# Fitting a nanobody to a hydrophobic, arginine-bearing site on dihydrodipicolinate reductase

This site mixes aromatic and aliphatic side chains, which favor burial, with arginines, whose charges need water or a polar partner. A binder has to cover the first kind of surface without stranding the second. The target is a Roseobacteraceae sequence annotated as dihydrodipicolinate reductase, possibly a single domain of it, and the binder is a nanobody of 118 residues. Nothing here is measured: structures and outcomes alike are computed predictions.

Target sequence: MTALRLSPYAAAFLACMALPAAAFDRISTKSEFVRTVSGKDLTIFGISVTVQPDGGIGGKAYGRKVEGQWSWRDGYFCRDLFWGDMDLGPNCQEVRVNGDVIRFQSDKGTGRFADLTMR

Starting nanobody: EVQLVESGGGLVQAGGSLRLSCAASGFTSRIDIMGWYRQAPGKQRVVVASITADGVTHYPDSVKGRFTISRDNAKNTVYLQMNSLKPEDTAVYYCAKLDMASLSLLHWGQGTQVTVSS

Numbering runs sequentially along each chain and follows no antibody convention. Every mutation is in the binder, and each variant is built on and compared with the baseline, the best design up to that point.

## 1. Met100 to Asp

My guess from the prediction is that Met100 to Asp weakens binding severely. In the baseline, this CDR3 methionine lies against target Trp83, a good pairing of a flexible, sulfur-containing chain with an aromatic ring. With aspartate, the binder cannot be placed reliably, so there are no new contacts to read. Presumably a short, charged side chain is costly to bury here. Met100 stays.

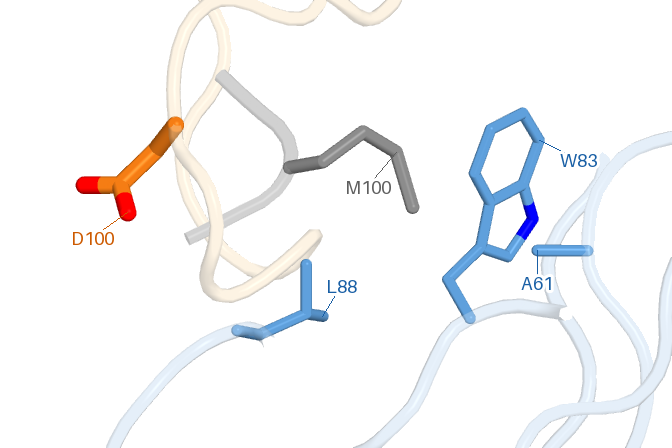
Binder Met100 to Asp, with the old side chain in gray, the new one in orange, and target Ala61, Trp83 and Leu88 in blue. Each close-up shows one of several predicted models, with close polar atoms joined by dashes; a bond that most other predictions lack is treated as absent in the text.

## 2. Ile33 to Trp, Asp99 to Ala and Ser102 to Asn

Combining Ile33 to Trp, Asp99 to Ala and Ser102 to Asn is predicted to impair binding. In the baseline, binder Ile33 in CDR1 touches target Tyr62 and Trp83. In CDR3, Asp99 forms a salt bridge with target Arg112, while Ser102 only grazes target Ser106, Arg112 and Ala114. The variant yields no trustworthy complex, and I cannot divide the blame among simultaneous mutations. None is kept.

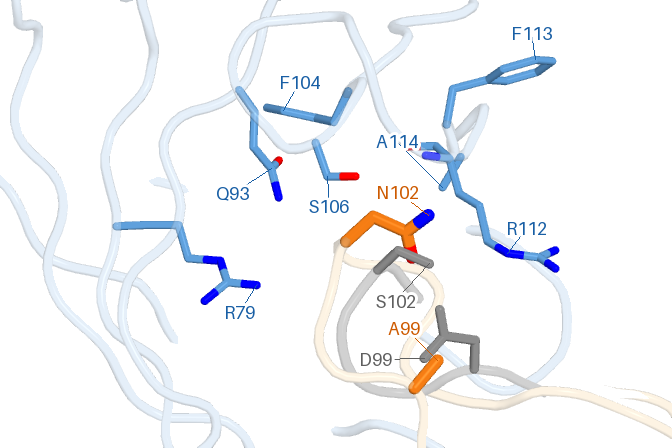
Binder Ser102 to Asn and Asp99 to Ala, with target residues including Arg79, Ser106, Arg112 and Ala114.

## 3. Ile33 to Trp

For Ile33 to Trp alone, predicted binding moves sharply downward. Isoleucine fits against target Tyr62 and Trp83, whereas tryptophan leaves the binding geometry uncertain. Both are hydrophobic, so I suspect the indole is too large for the space by those rings. The contacts do not explain why the previous variant, which includes this mutation, suffers less. Ile33 stays.

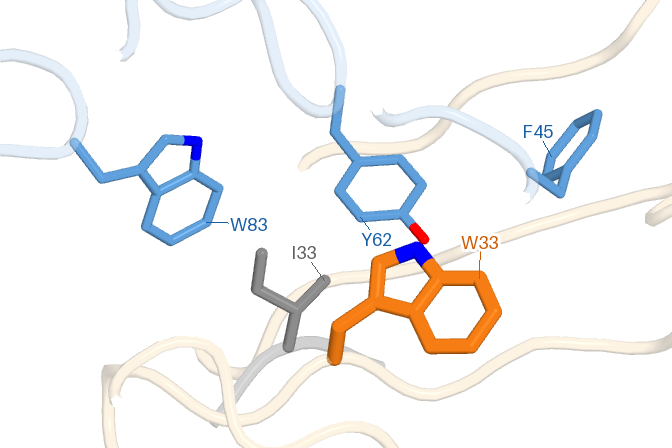
Binder Ile33 to Trp, with target Phe45, Tyr62 and Trp83.

## 4. Val56 to Leu

With Val56 to Leu, the binder is expected to rank alongside the baseline. This CDR2 valine has no consistent partner, and the longer leucine reaches target Arg64. A hydrocarbon can rest against an arginine but offers nothing to its charge, which may be why the added contact counts for so little. The baseline keeps valine.

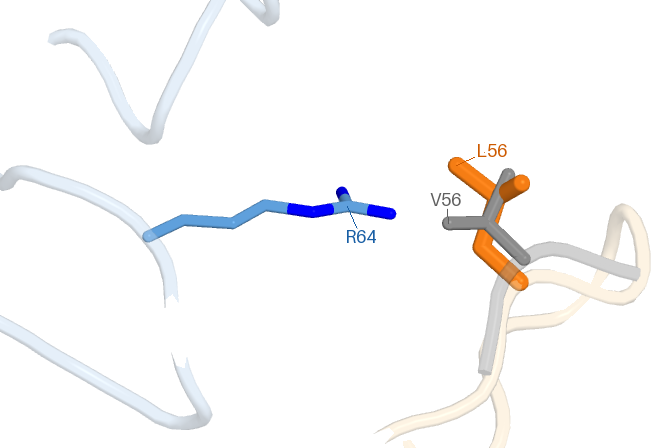
Binder Val56 to Leu, with target Arg64.

## 5. Asp99 to Leu

The predicted effect of Asp99 to Leu is much weaker binding. Leucine cannot form the salt bridge that aspartate makes with target Arg112, and no dependable arrangement of the complex emerges. My inference is that this arginine needs an acidic partner, though a greasy side chain at binder position 99 may also be unwelcome in itself. The mutation is dropped.

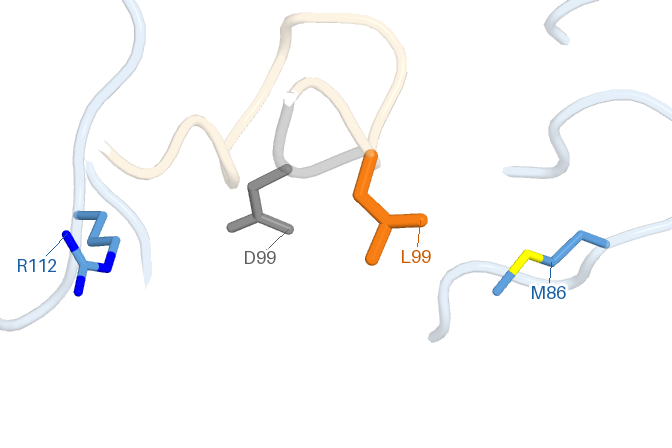
Binder Asp99 to Leu, with target Met86 and Arg112.

## 6. Leu98 to Asp

I expect Leu98 to Asp to weaken binding. This CDR3 leucine rests against target Tyr62, and aspartate keeps that contact while adding a hydrogen bond to the tyrosine. Meanwhile, binder Leu106 trades its contact with target Arg112 for one with target Phe45. The hydrogen bond probably fails to repay the cost of stripping water from a carboxylate beside an aromatic surface. Leu98 stays.

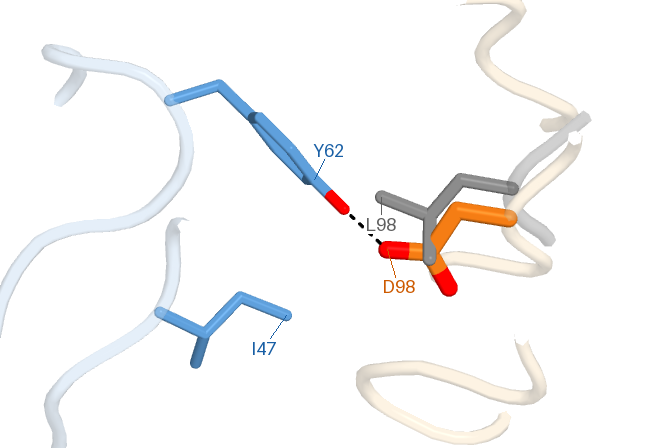
Binder Leu98 to Asp, with target Ile47 and Tyr62.

## 7. Ile31 to Ala

Ile31 to Ala is worth a look, because it improves modelled binding. The CDR1 isoleucine sits against target Met86, while alanine only brushes target Trp83, Met86 and Leu88. Reduced contact does not itself explain a gain, though a smaller side chain might let the neighboring loops settle more comfortably. Ala31 enters the baseline.

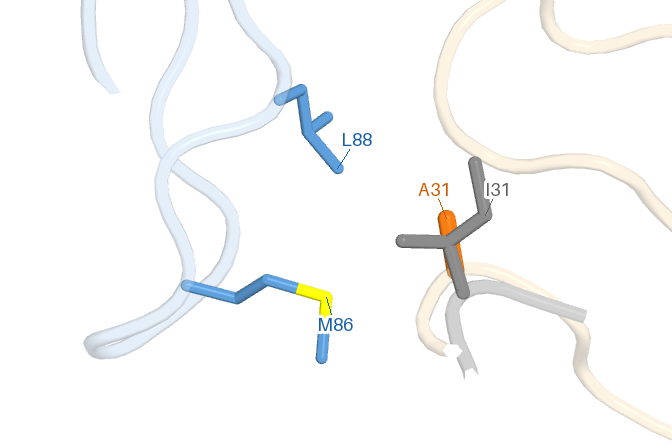
Binder Ile31 to Ala, with target Met86 and Leu88.

## 8. Arg30 to Trp

Arg30 to Trp sends predicted binding steeply downward. Either side chain at this CDR1 position makes only glancing contact with target Met86. The visible loss is elsewhere, between binder framework Arg45 and target Phe45. That could reflect a shift in how the nanobody sits, but the local contacts do not account for so large a penalty. Arg30 is retained.

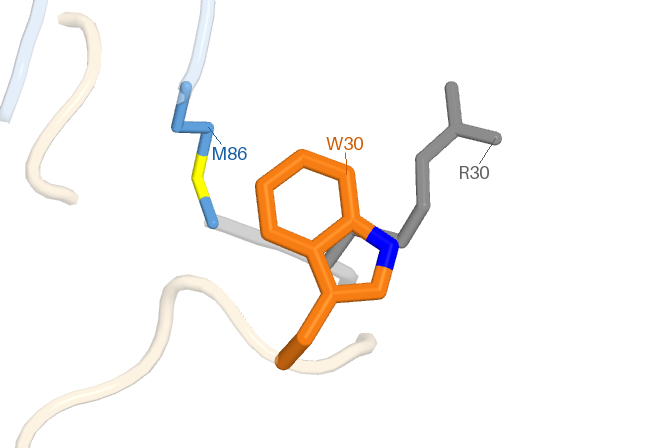
Binder Arg30 to Trp, with target Met86.

## 9. Leu106 to Ile

With Leu106 to Ile, predicted binding is about level with the baseline. Both isomers lean against target Arg112 from CDR3. Nearby, binder Ser104 gives up a hydrogen bond to the backbone of target Phe113 and gains contact with target Ala114, while binder Leu105 leaves target Phe45. These rearrangements seem either minor or mutually compensating, and the mutation is not carried forward.

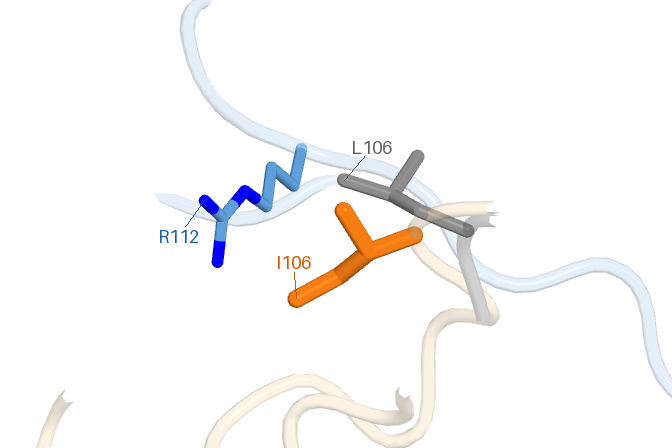
Binder Leu106 to Ile, with target Arg112.

## 10. Val56 to Asp

The expected effect of Val56 to Asp is stronger binding. Valine scarcely reaches target Arg64, whereas aspartate forms a salt bridge with it. The gain comes even though binder Leu105 loses contact with target Phe45. Since leucine at position 56 reaches the same arginine without benefit, complementary charge is the likely explanation. Asp56 joins Ala31 in the baseline.

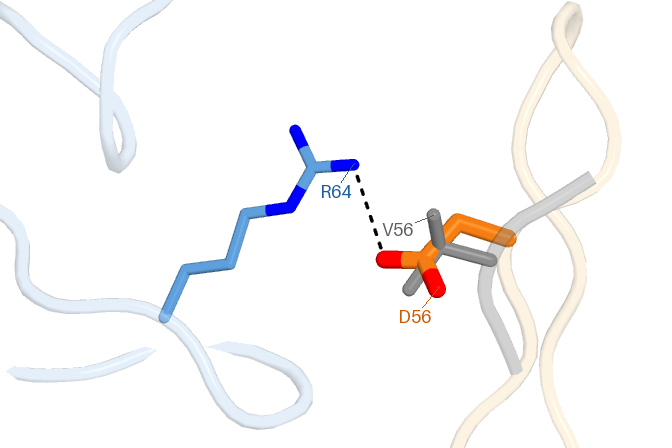
Binder Val56 to Asp, with target Arg64.

## 11. His58 to Ala

My reading of the prediction is that His58 to Ala weakens binding. The CDR2 histidine lies against target loop residues Tyr62 and Gly63, and alanine makes no lasting contact. Glycine leaves the target backbone accessible, so a flat ring can plausibly cover this stretch in a way that a methyl group cannot. His58 stays.

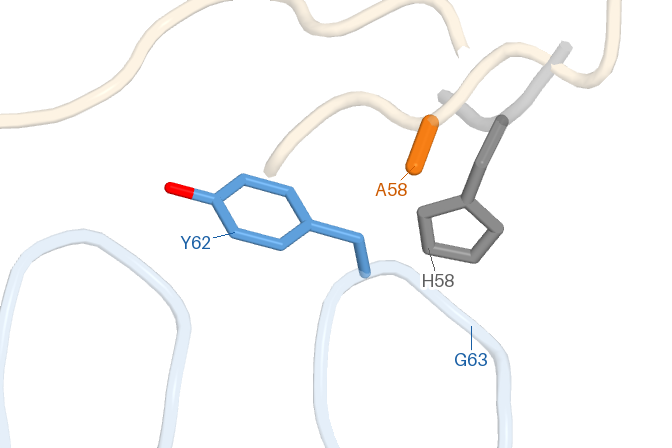
Binder His58 to Ala, with target Tyr62 and Gly63.

## 12. Ala101 to Trp

Ala101 to Trp is worth a look, because it badly impairs modelled binding. This CDR3 alanine uses its backbone to hydrogen bond with target Arg79. Tryptophan has the same backbone groups, yet the variant has no well-defined position on the target. I infer that the loop approaches too closely here to accommodate a rigid indole. Ala101 is retained.

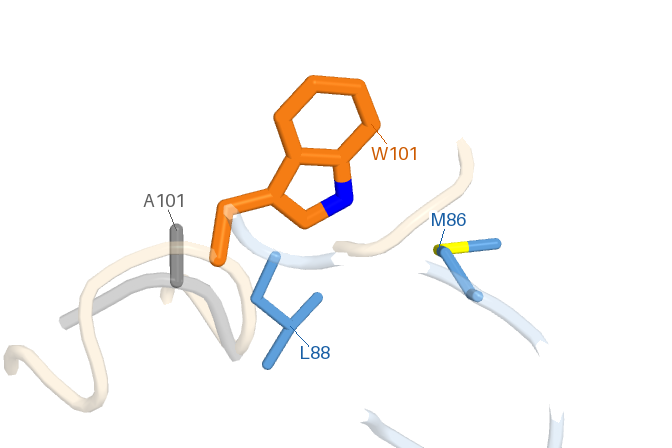
Binder Ala101 to Trp, with target Met86 and Leu88.

## 13. Leu103 to Phe

For Leu103 to Phe, the direction of predicted binding is upward. The CDR3 leucine contacts target Ile47, and phenylalanine extends that contact to target Val49 and Leu81, all on strands. Binder Leu98 also picks up target Ile47, and binder Leu105 returns to target Phe45. This aliphatic patch apparently has room that leucine leaves unfilled, so the ring can bury more nonpolar surface. Phe103 enters the baseline.

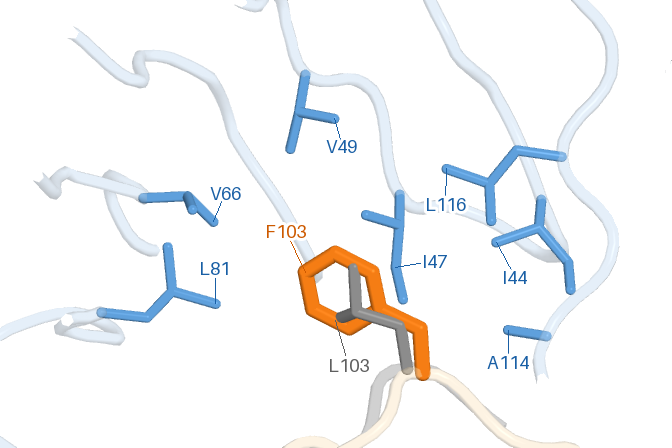
Binder Leu103 to Phe, with target residues including Ile47, Val49, Leu81 and Leu116.

## 14. Ser102 to Thr

With Ser102 to Thr, the binder is predicted to do about as well as the baseline. Both small hydroxyl side chains skim target Ser106, Arg112 and Ala114, so the extra methyl group seems to find little to do. Binder Leu98 loses its contact with target Ile47 at no evident cost. The baseline keeps serine.

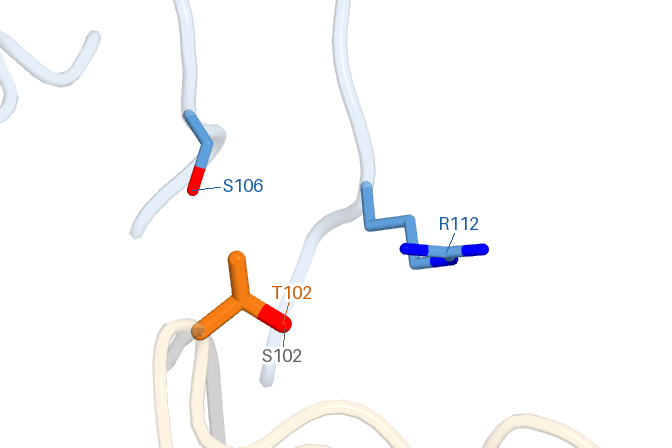
Binder Ser102 to Thr, with target Ser106 and Arg112.

## 15. Ser50 to Met, Thr52 to Leu and Ala101 to Met

The computed effect of Ser50 to Met, Thr52 to Leu and Ala101 to Met together is weaker binding. In CDR2, Met50 touches target Tyr62 as serine does, and Leu52 keeps threonine's contact with target Trp83 while reaching target Arg64. Binder Met101 preserves the backbone hydrogen bond to target Arg79 and adds contact with target Leu88.

The surroundings also change. Binder Asp54 gains a salt bridge with target Arg64, and binder His58 gains a hydrogen bond to the backbone of target Tyr62 but leaves target Gly63. Binder Leu98 parts from target Ile47, and binder Ser104 loses its bond to the backbone of target Phe113. The added bulk may distort the fit despite the new contacts, but no single mutation can be blamed. All are dropped.

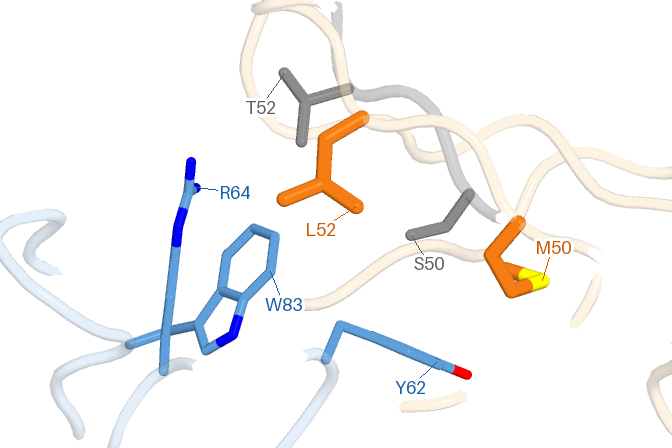
Binder Thr52 to Leu and Ser50 to Met, with target Tyr62, Arg64 and Trp83.

## 16. Ser104 to Ala

I expect Ser104 to Ala to leave binding essentially unchanged. Serine contacts target Arg112 and hydrogen bonds to the backbone of target Phe113, while alanine keeps only the arginine contact. That hydrogen bond seems to contribute little, perhaps because water serves its partners about equally well. The baseline is unchanged.

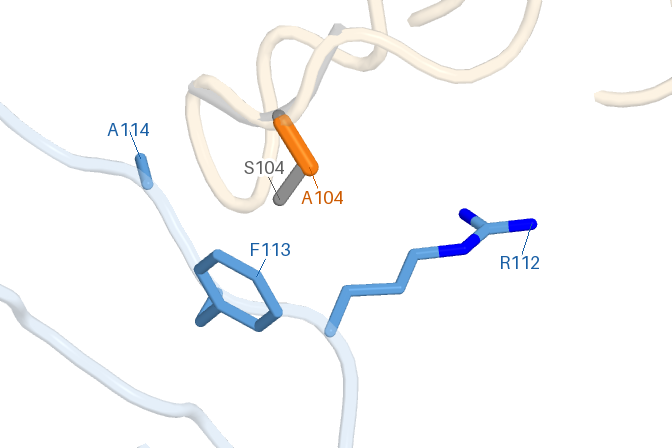
Binder Ser104 to Ala, with target Arg112, Phe113 and Ala114.

## 17. Ile33 to Val

Ile33 to Val moves predicted binding in neither direction to any clear degree. Valine maintains the contacts with target Tyr62 and Trp83, although binder Leu105 slips away from target Phe45. Set beside the tryptophan result, this suggests that the position tolerates a little trimming far better than a large expansion. Isoleucine stays.

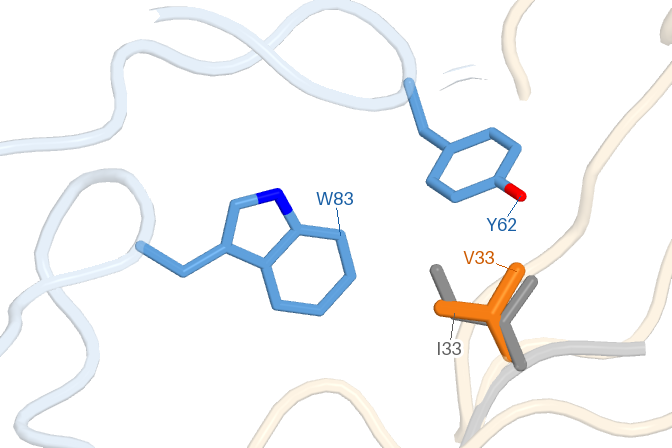
Binder Ile33 to Val, with target Tyr62 and Trp83.

## 18. Asp99 to Asn, Ser104 to Ala and Leu106 to Asp

With Asp99 to Asn, Ser104 to Ala and Leu106 to Asp, the binder is predicted to rank above the baseline. Binder Asn99 gives up the salt bridge and only grazes target Arg112, while binder Asp106 replaces leucine's nonpolar contact with a salt bridge to that same arginine. Binder Ala104 again touches the arginine without bonding to target Phe113. Elsewhere, binder Met100 gains target Ala61 and Leu88, binder Ala101 gains target Leu88, and binder Leu98 loses target Tyr62.

In effect, the acidic partner moves along CDR3. That could explain why losing Asp99 is tolerated here and so costly with leucine, although asparagine is also the gentler replacement. Ser104 to Ala is neutral alone and the other mutations are not isolated, so the gain belongs to the set, which is kept whole.

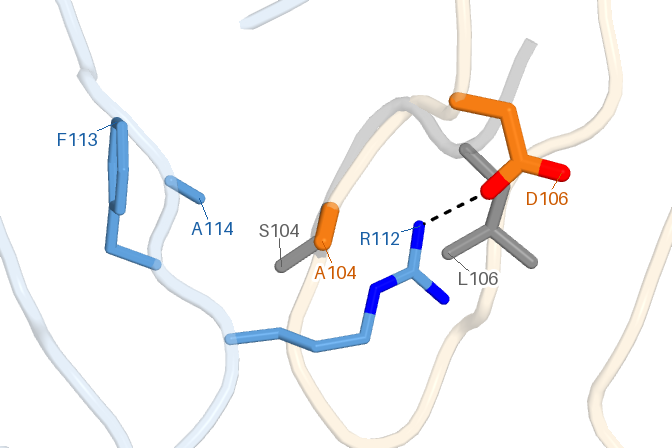
Binder Ser104 to Ala and Leu106 to Asp, with target Arg112, Phe113 and Ala114.

## The final design

The best design is variant 18, which carries Ile31 to Ala, Val56 to Asp, Asp99 to Asn, Leu103 to Phe, Ser104 to Ala and Leu106 to Asp. It is predicted to bind far better than the starting nanobody, and its interface is modelled with confidence.

Final sequence: EVQLVESGGGLVQAGGSLRLSCAASGFTSRADIMGWYRQAPGKQRVVVASITADGDTHYPDSVKGRFTISRDNAKNTVYLQMNSLKPEDTAVYYCAKLNMASFALDHWGQGTQVTVSS

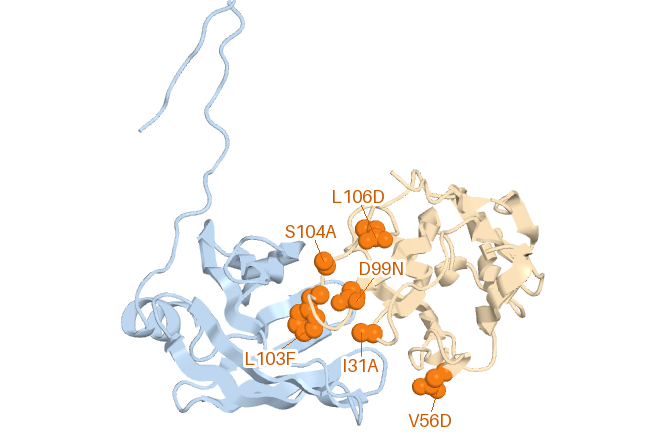
The final complex, with the target in pale blue, the binder in pale orange, and side chains that differ from the start as orange spheres.

## What this target wants from a binder

The predictions favor a hydrophobic center supplied largely by CDR3. Binder Met100 contacts target Ile47, Ala61, Tyr62, Trp83 and Leu88, while binder Phe103 covers target Ile47, Val49, Leu81 and Leu116. Around them, the binder does well with leucine at 98, a compact branched side chain at 33 and the histidine ring at 58. Its framework also takes part, with Tyr37, Arg45 and Trp108 against target Phe45, and Tyr37 and Val47 against target Tyr62, though no variant tests those positions.

They also favor acidic partners for target Arg64 and Arg112. Binder Asp56 serves the first, and an aspartate at binder position 99 or 106 serves the second, with the best design combining Asn99 and Asp106. Alanine suits binder positions 31 and 101, and conservative swaps at 102 and 104 make little difference.

The predictions argue against aspartate at binder positions 98 and 100, tryptophan at 30, 33 or 101, enlarging 50, 52 and 101 together, and leaving target Arg112 without an acid. Extra contact alone is a poor guide: the one enlargement that improves predicted binding is at binder position 103, where an aromatic ring meets the target's aliphatic strand surface.